Researcher: The target is a DUF5301 domain-containing protein from Paenibacillus.

Target sequence: MDKIDATEITSIEILKSSNDEQIKVDDPKVIEKIIHEFSDVKLRRSNASEKPTETYWISLFVNKGLRFGLNLTDTNFLYITDLASKNKYHSGNFKITSKFDGESITSLFK

Starting minibinder: SSYRVLLNLVQAQLVILDNILEGYEVDEEEAQDAINLIYRDLGGDTEMFDDVIAILEKIANGEEYSKEEVEKAYNIAKEIKERAEKALAQ

All structures and binding effects here are computed predictions, not experimental measurements.

What does L9->P + E29->A do to the binder?

Modeller: It scores below the starting design, which remains the current lead. Binder L9 rests against target W57, and binder E29 forms a salt bridge with target R45. Proline probably distorts helix 1 while alanine removes a charge from helix 2, but the variant has no reliable pose to confirm this.

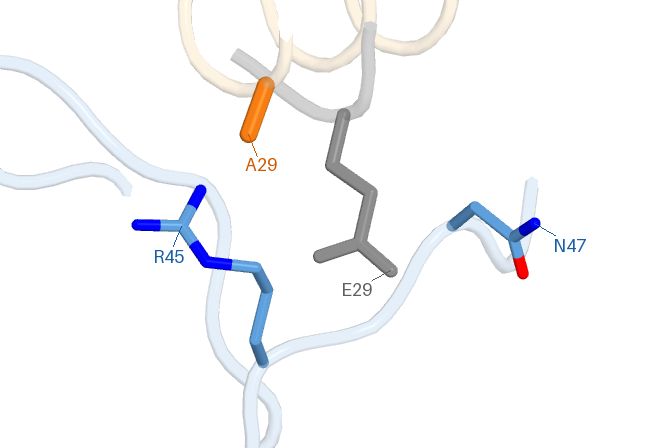
E29->A near target R45 and N47, with the old side chain gray, the new one orange and target residues blue. Throughout, dashed lines are the polar contacts of just the one model drawn; some don't hold up in repeat predictions, and the text doesn't count them.

Researcher: What about E29->D + E30->Y, both in helix 2?

Modeller: This pair is predicted to destabilize the complex. Aspartate has less reach toward target R45, and tyrosine replaces an acid that grazes the same arginine. That may weaken the attraction, though the new contacts are uncertain.

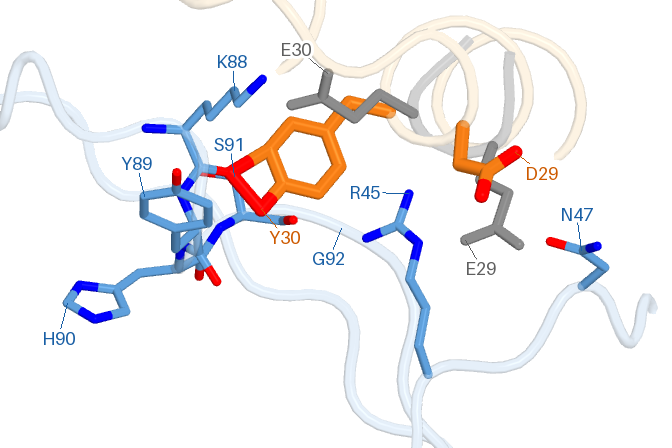
E29->D + E30->Y beside target R45, N47 and Y89.

Researcher: And E29->S + D33->W?

Modeller: It scores below the current lead. Both original acids pair with target R45, and binder D33 also lies against target Y79, G92 and N93. No dependable pose emerges, but tryptophan may be too large for that space.

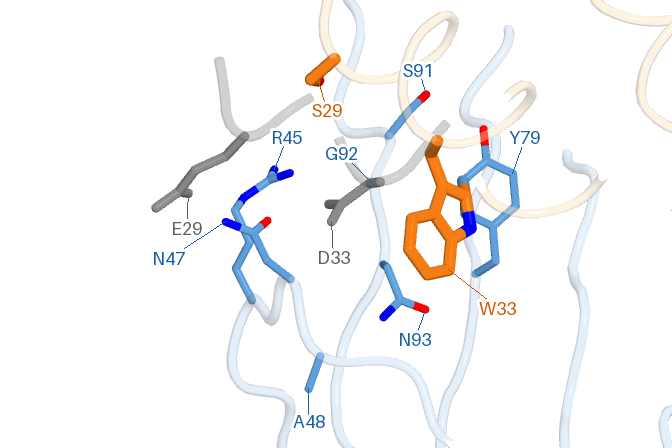
E29->S + D33->W with target R45, Y79 and N93.

Researcher: How does R4->N + L37->I fare, with a substitution in each helix?

Modeller: The prediction is a less stable complex, with no clear placement. Binder R4 forms a salt bridge with target E13, while binder L37 nestles against target W57, N71 and Y79. Isoleucine branches nearer the backbone and may fit that aromatic surface poorly, but the effects cannot be separated.

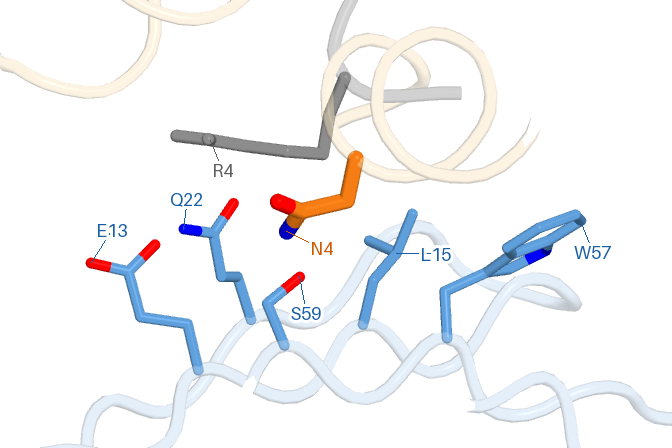
R4->N near target E13, L15 and Q22.

Researcher: What happens with L37->Y + R40->Y?

Modeller: The variant scores below the current lead, and its pose is unresolved. Binder R40, in helix 2, hydrogen-bonds to target N71 and N93. Rigid rings there and at position 37 could crowd the interface.

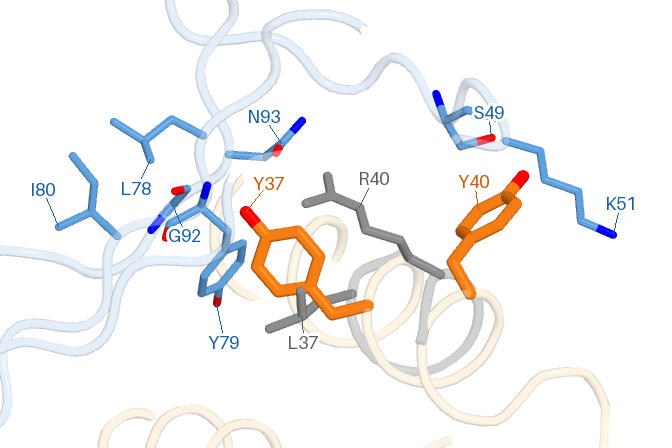
L37->Y + R40->Y overlaid on the earlier pose, near target S49, Y79 and N93.

Researcher: And L9->Q + E29->D?

Modeller: Destabilization is predicted. Glutamine puts a polar amide where leucine meets target W57, and the acid facing target R45 shortens. Either could be costly; the new geometry is too uncertain to say.

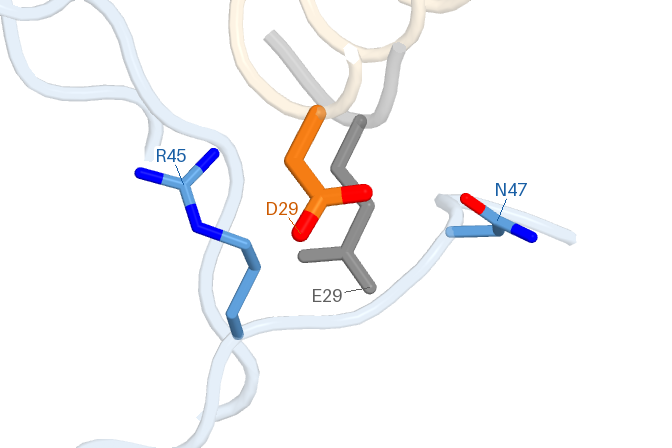
E29->D beside target R45 and N47.

Researcher: What comes of N8->F + D41->Q?

Modeller: It scores about level with the current lead and is not kept. In helix 1, binder F8 retains asparagine's contact with target W57 and adds target I58 and G69. In helix 2, binder Q41 still touches W57 but loses aspartate's hydrogen bonds to target W57 and N71. Gains and losses may cancel.

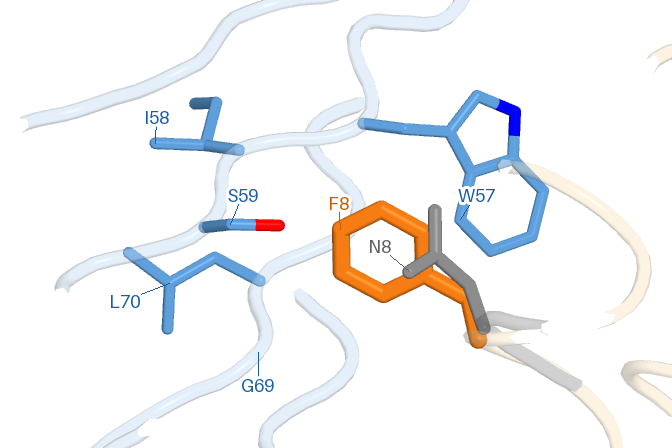
N8->F among target W57, I58 and G69.

Researcher: How about N8->K + D41->Q?

Modeller: That scores below the current lead, without a trustworthy pose. Only position 8 differs from the previous variant, so alongside binder Q41, phenylalanine is favored over lysine. A ring plausibly packs better beside target W57.

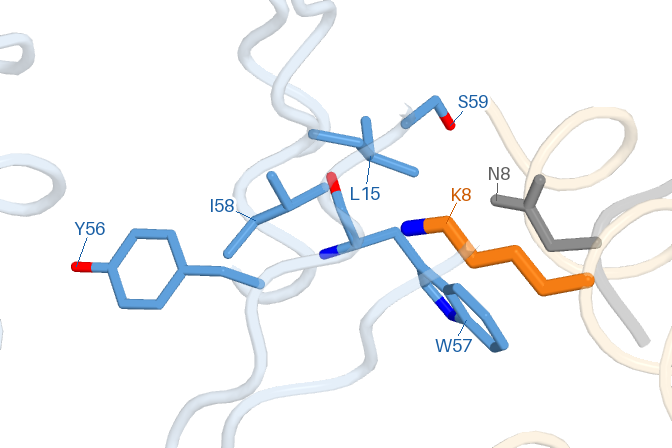
N8->K overlaid on the earlier pose, near target L15, W57 and S59.

Researcher: What does R4->K + N36->D + L37->Y give?

Modeller: It is predicted to destabilize the complex. Lysine preserves the charge facing target E13, but aspartate lacks the donor group binder N36 may use to bond with the backbone of target N47. Tyrosine may again crowd position 37, although the new contacts are unknown.

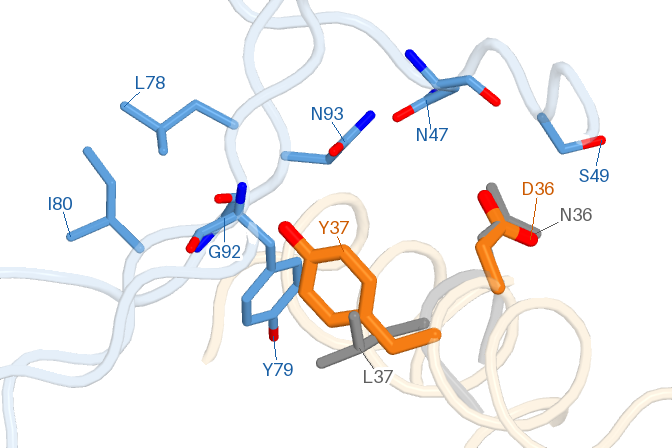
N36->D + L37->Y superimposed on the earlier pose, with target N47 and Y79.

Researcher: And R4->I + E30->K + Q32->F?

Modeller: This scores below the current lead and cannot be placed reliably. Isoleucine cannot keep the salt bridge to target E13, and lysine may repel target R45. Binder Q32, in helix 2, has no consistent contact to lose.

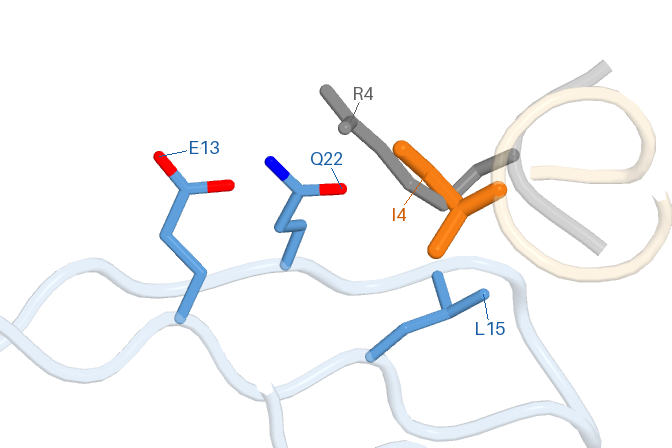
R4->I superimposed on the earlier pose, with target E13, L15 and Q22.

Researcher: Where does L9->K + E30->G score?

Modeller: Below the current lead. Lysine charges a hydrophobic contact with target W57, while glycine removes an acid near target R45 and may loosen helix 2. Without a settled pose, these remain possible causes only.

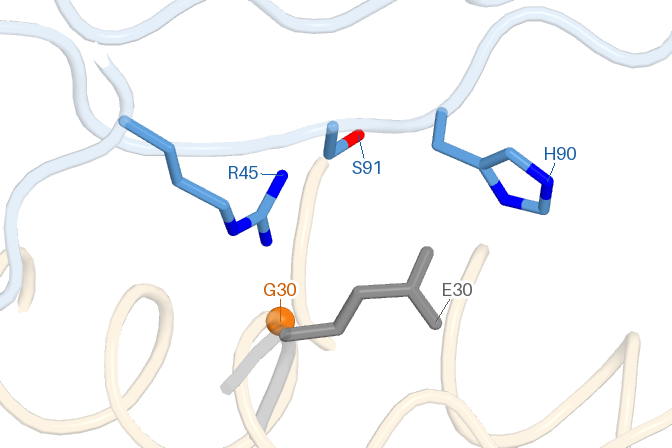
E30->G laid onto the earlier pose, near target R45, H90 and S91.

Researcher: What about N8->I + Y24->W?

Modeller: The modelled complex is destabilized. Binder N8 touches target W57, whereas binder Y24 sits in a loop with no regular partner. The variant's placement is uncertain, and the contacts do not explain the result.

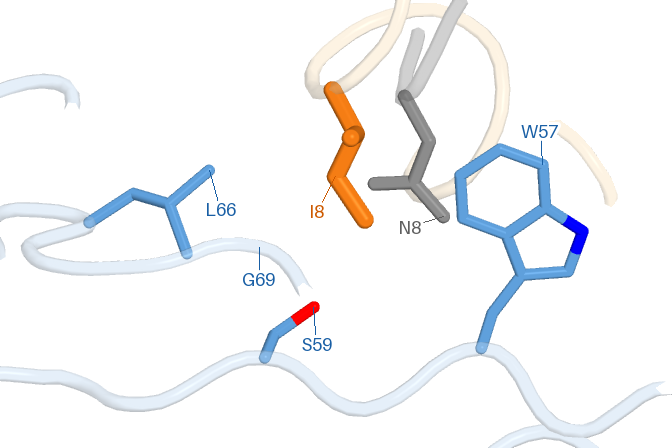
N8->I near target W57, S59 and L66.

Researcher: And D33->W + R40->N?

Modeller: It scores below the current lead, with no clear pose. Tryptophan may again be too bulky beside target Y79 and N93, but asparagine also shortens the side chain reaching target N71, so neither can be blamed alone.

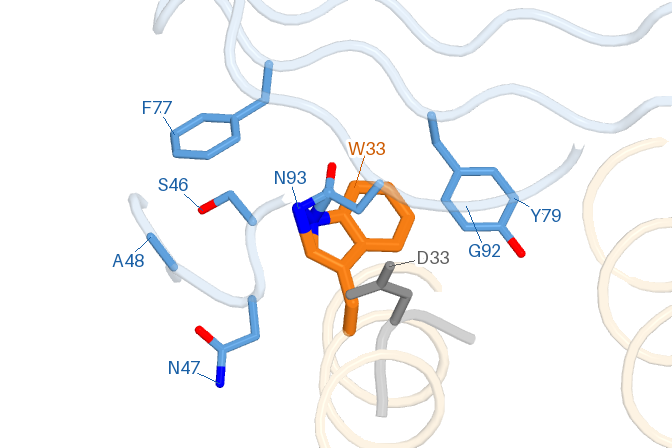
D33->W beside target Y79, G92 and N93.

Researcher: How does N19->Y + R40->N compare?

Modeller: It scores far above the current lead and replaces it. Binder N19, in helix 1, has no lasting contact, but tyrosine reaches a target loop, lying against K88 and Y89 and hydrogen-bonding to the backbone of S85 and K88. Binder N40 keeps contact with target P52 while giving up arginine's hydrogen bonds. The new loop contact is a plausible source of the gain, though N19->Y never appears alone.

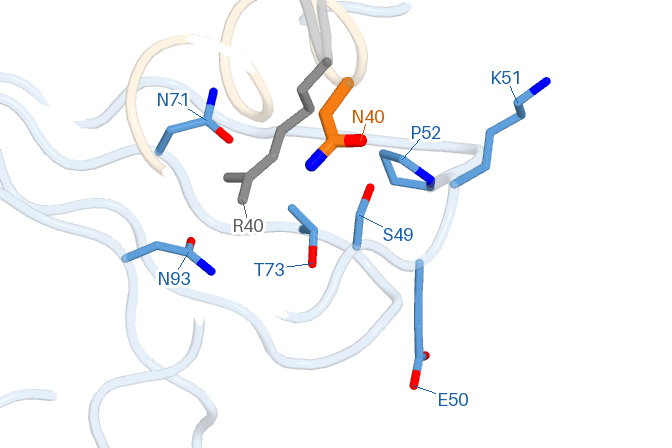
R40->N with target P52, N71 and N93.

Researcher: On that background, what does R4->N + D33->G do?

Modeller: The pair is predicted to stabilize the complex and is carried forward. Binder N4 still touches target L15 but loses arginine's salt bridge, by now with target D20. Glycine gives up the bridge to target R45 and only brushes target Y79 and N93, while binder D27 picks up a bridge to R45. A small residue may let helix 2 settle differently, which would also fit the tryptophan results.

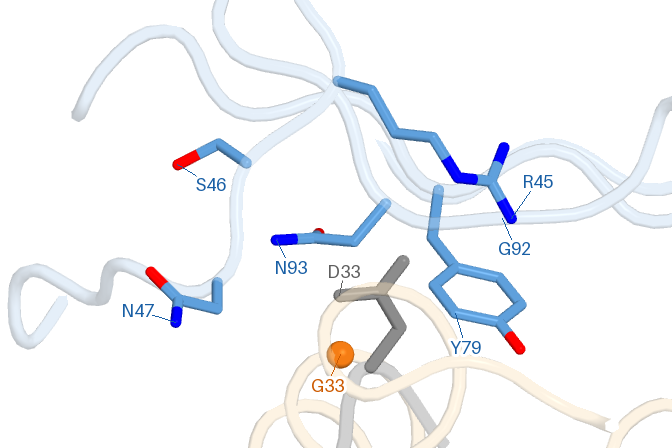
D33->G near target R45, Y79 and N93.

Researcher: And E30->V + N40->V + D41->S?

Modeller: This scores far below the current lead, and no convincing pose remains. Binder E30 now bridges to target R45, binder N40 touches target P52, and binder D41 hydrogen-bonds to target T55 and W57. Valine cannot replace the salt bridge, and serine may be too short for those bonds.

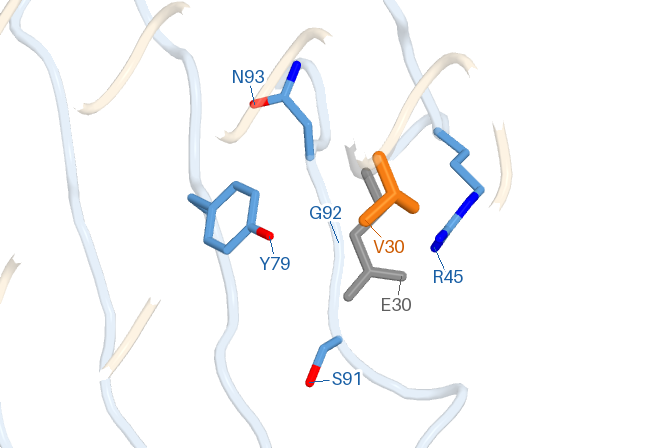
E30->V laid onto the earlier pose, near target R45, S91 and G92.

Researcher: What follows from Q11->T + E22->D + D41->N?

Modeller: It scores above the current lead and takes over. Binder N41 keeps the hydrogen bonds to target T55 and W57 and adds one to target N71, perhaps because an amide can both donate and accept. In helix 1, binder T11 skims target L66 and L83 where glutamine has no steady contact, and binder D22 loses glutamate's bridge to target K88. Position 41 offers the likeliest explanation, but is not isolated.

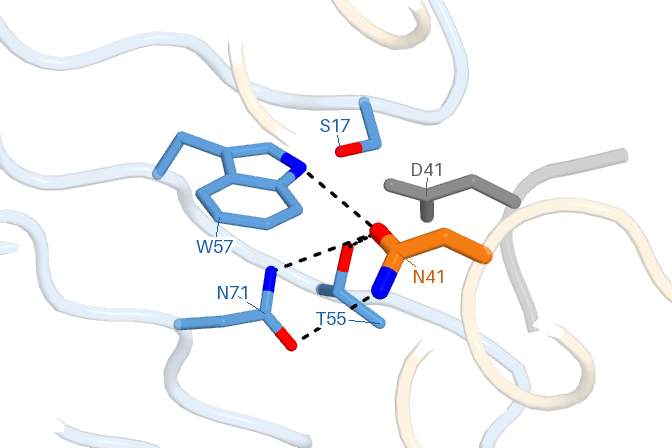
D41->N among target T55, W57 and N71.

Researcher: How about L9->I + E30->M + L37->I?

Modeller: Strong destabilization is predicted. Binder I9 still meets target W57, and binder I37 retains target W57 and Y79 but loses N71. Methionine touches target S91 and forfeits the salt bridge to target R45. That lost charge may matter most, though altered packing could contribute.

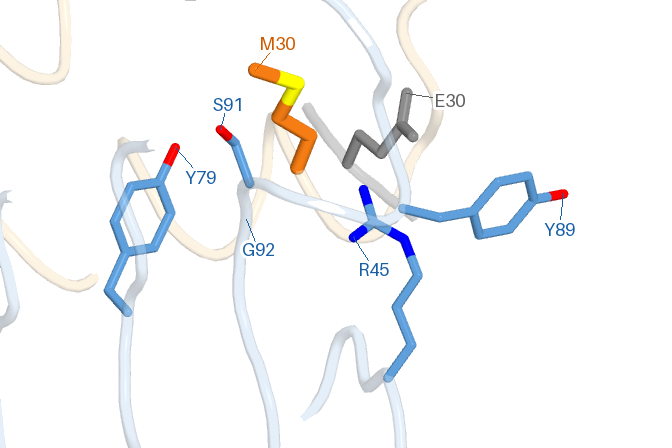
E30->M beside target R45, Y89 and S91.

Researcher: And V15->Q + E30->K?

Modeller: It scores far below the current lead. In helix 1, binder Q15 trades valine's packing against target T81 for hydrogen bonds to target S91 and the backbone of target D82. Binder K30 replaces the salt bridge with a positive charge close to target R45, and repulsion probably outweighs any benefit from those bonds.

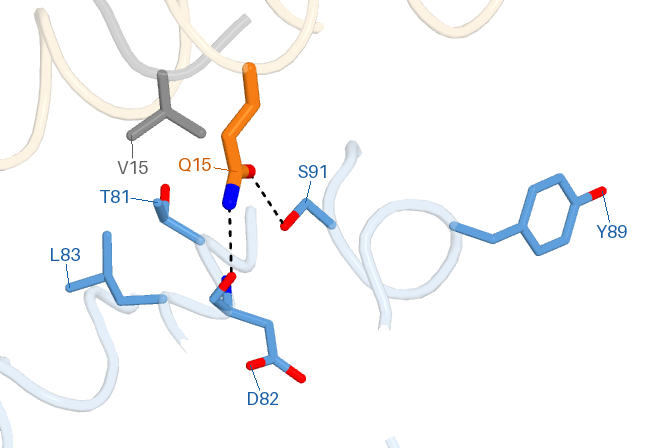
V15->Q near target T81, D82 and S91.

Researcher: Which design comes out best overall?

Modeller: The one carrying R4->N + Q11->T + N19->Y + E22->D + D33->G + R40->N + D41->N. It scores far above the start, with a confidently predicted interface.

Final sequence: SSYNVLLNLVTAQLVILDYILDGYEVDEEEAQGAINLIYNNLGGDTEMFDDVIAILEKIANGEEYSKEEVEKAYNIAKEIKERAEKALAQ

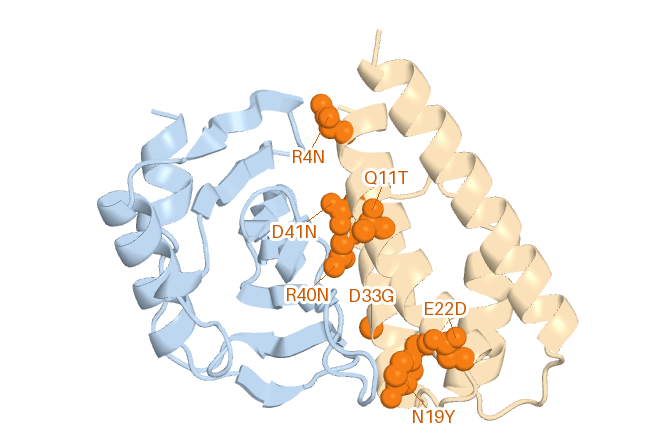
The final complex, with the target pale blue, the binder pale orange and side chains that differ from the start as orange spheres.

Researcher: What does this target want from a binder?

Modeller: The predictions favor leucines at binder positions 9 and 37 against target W57, with asparagine at 41 bonding to target T55, W57 and N71. They also favor binder Y19 against the target's K88 and Y89 loop, binder E30 facing target R45, and room left by glycine at 33. Small hydrophobic residues at binder positions 12 and 15 cover target T81.

They disfavor proline or polar residues at binder position 9, tryptophan at 33, tyrosine or isoleucine at 37, and especially losing the acid at 30. Because every variant combines substitutions, these preferences are inferences from the overall pattern.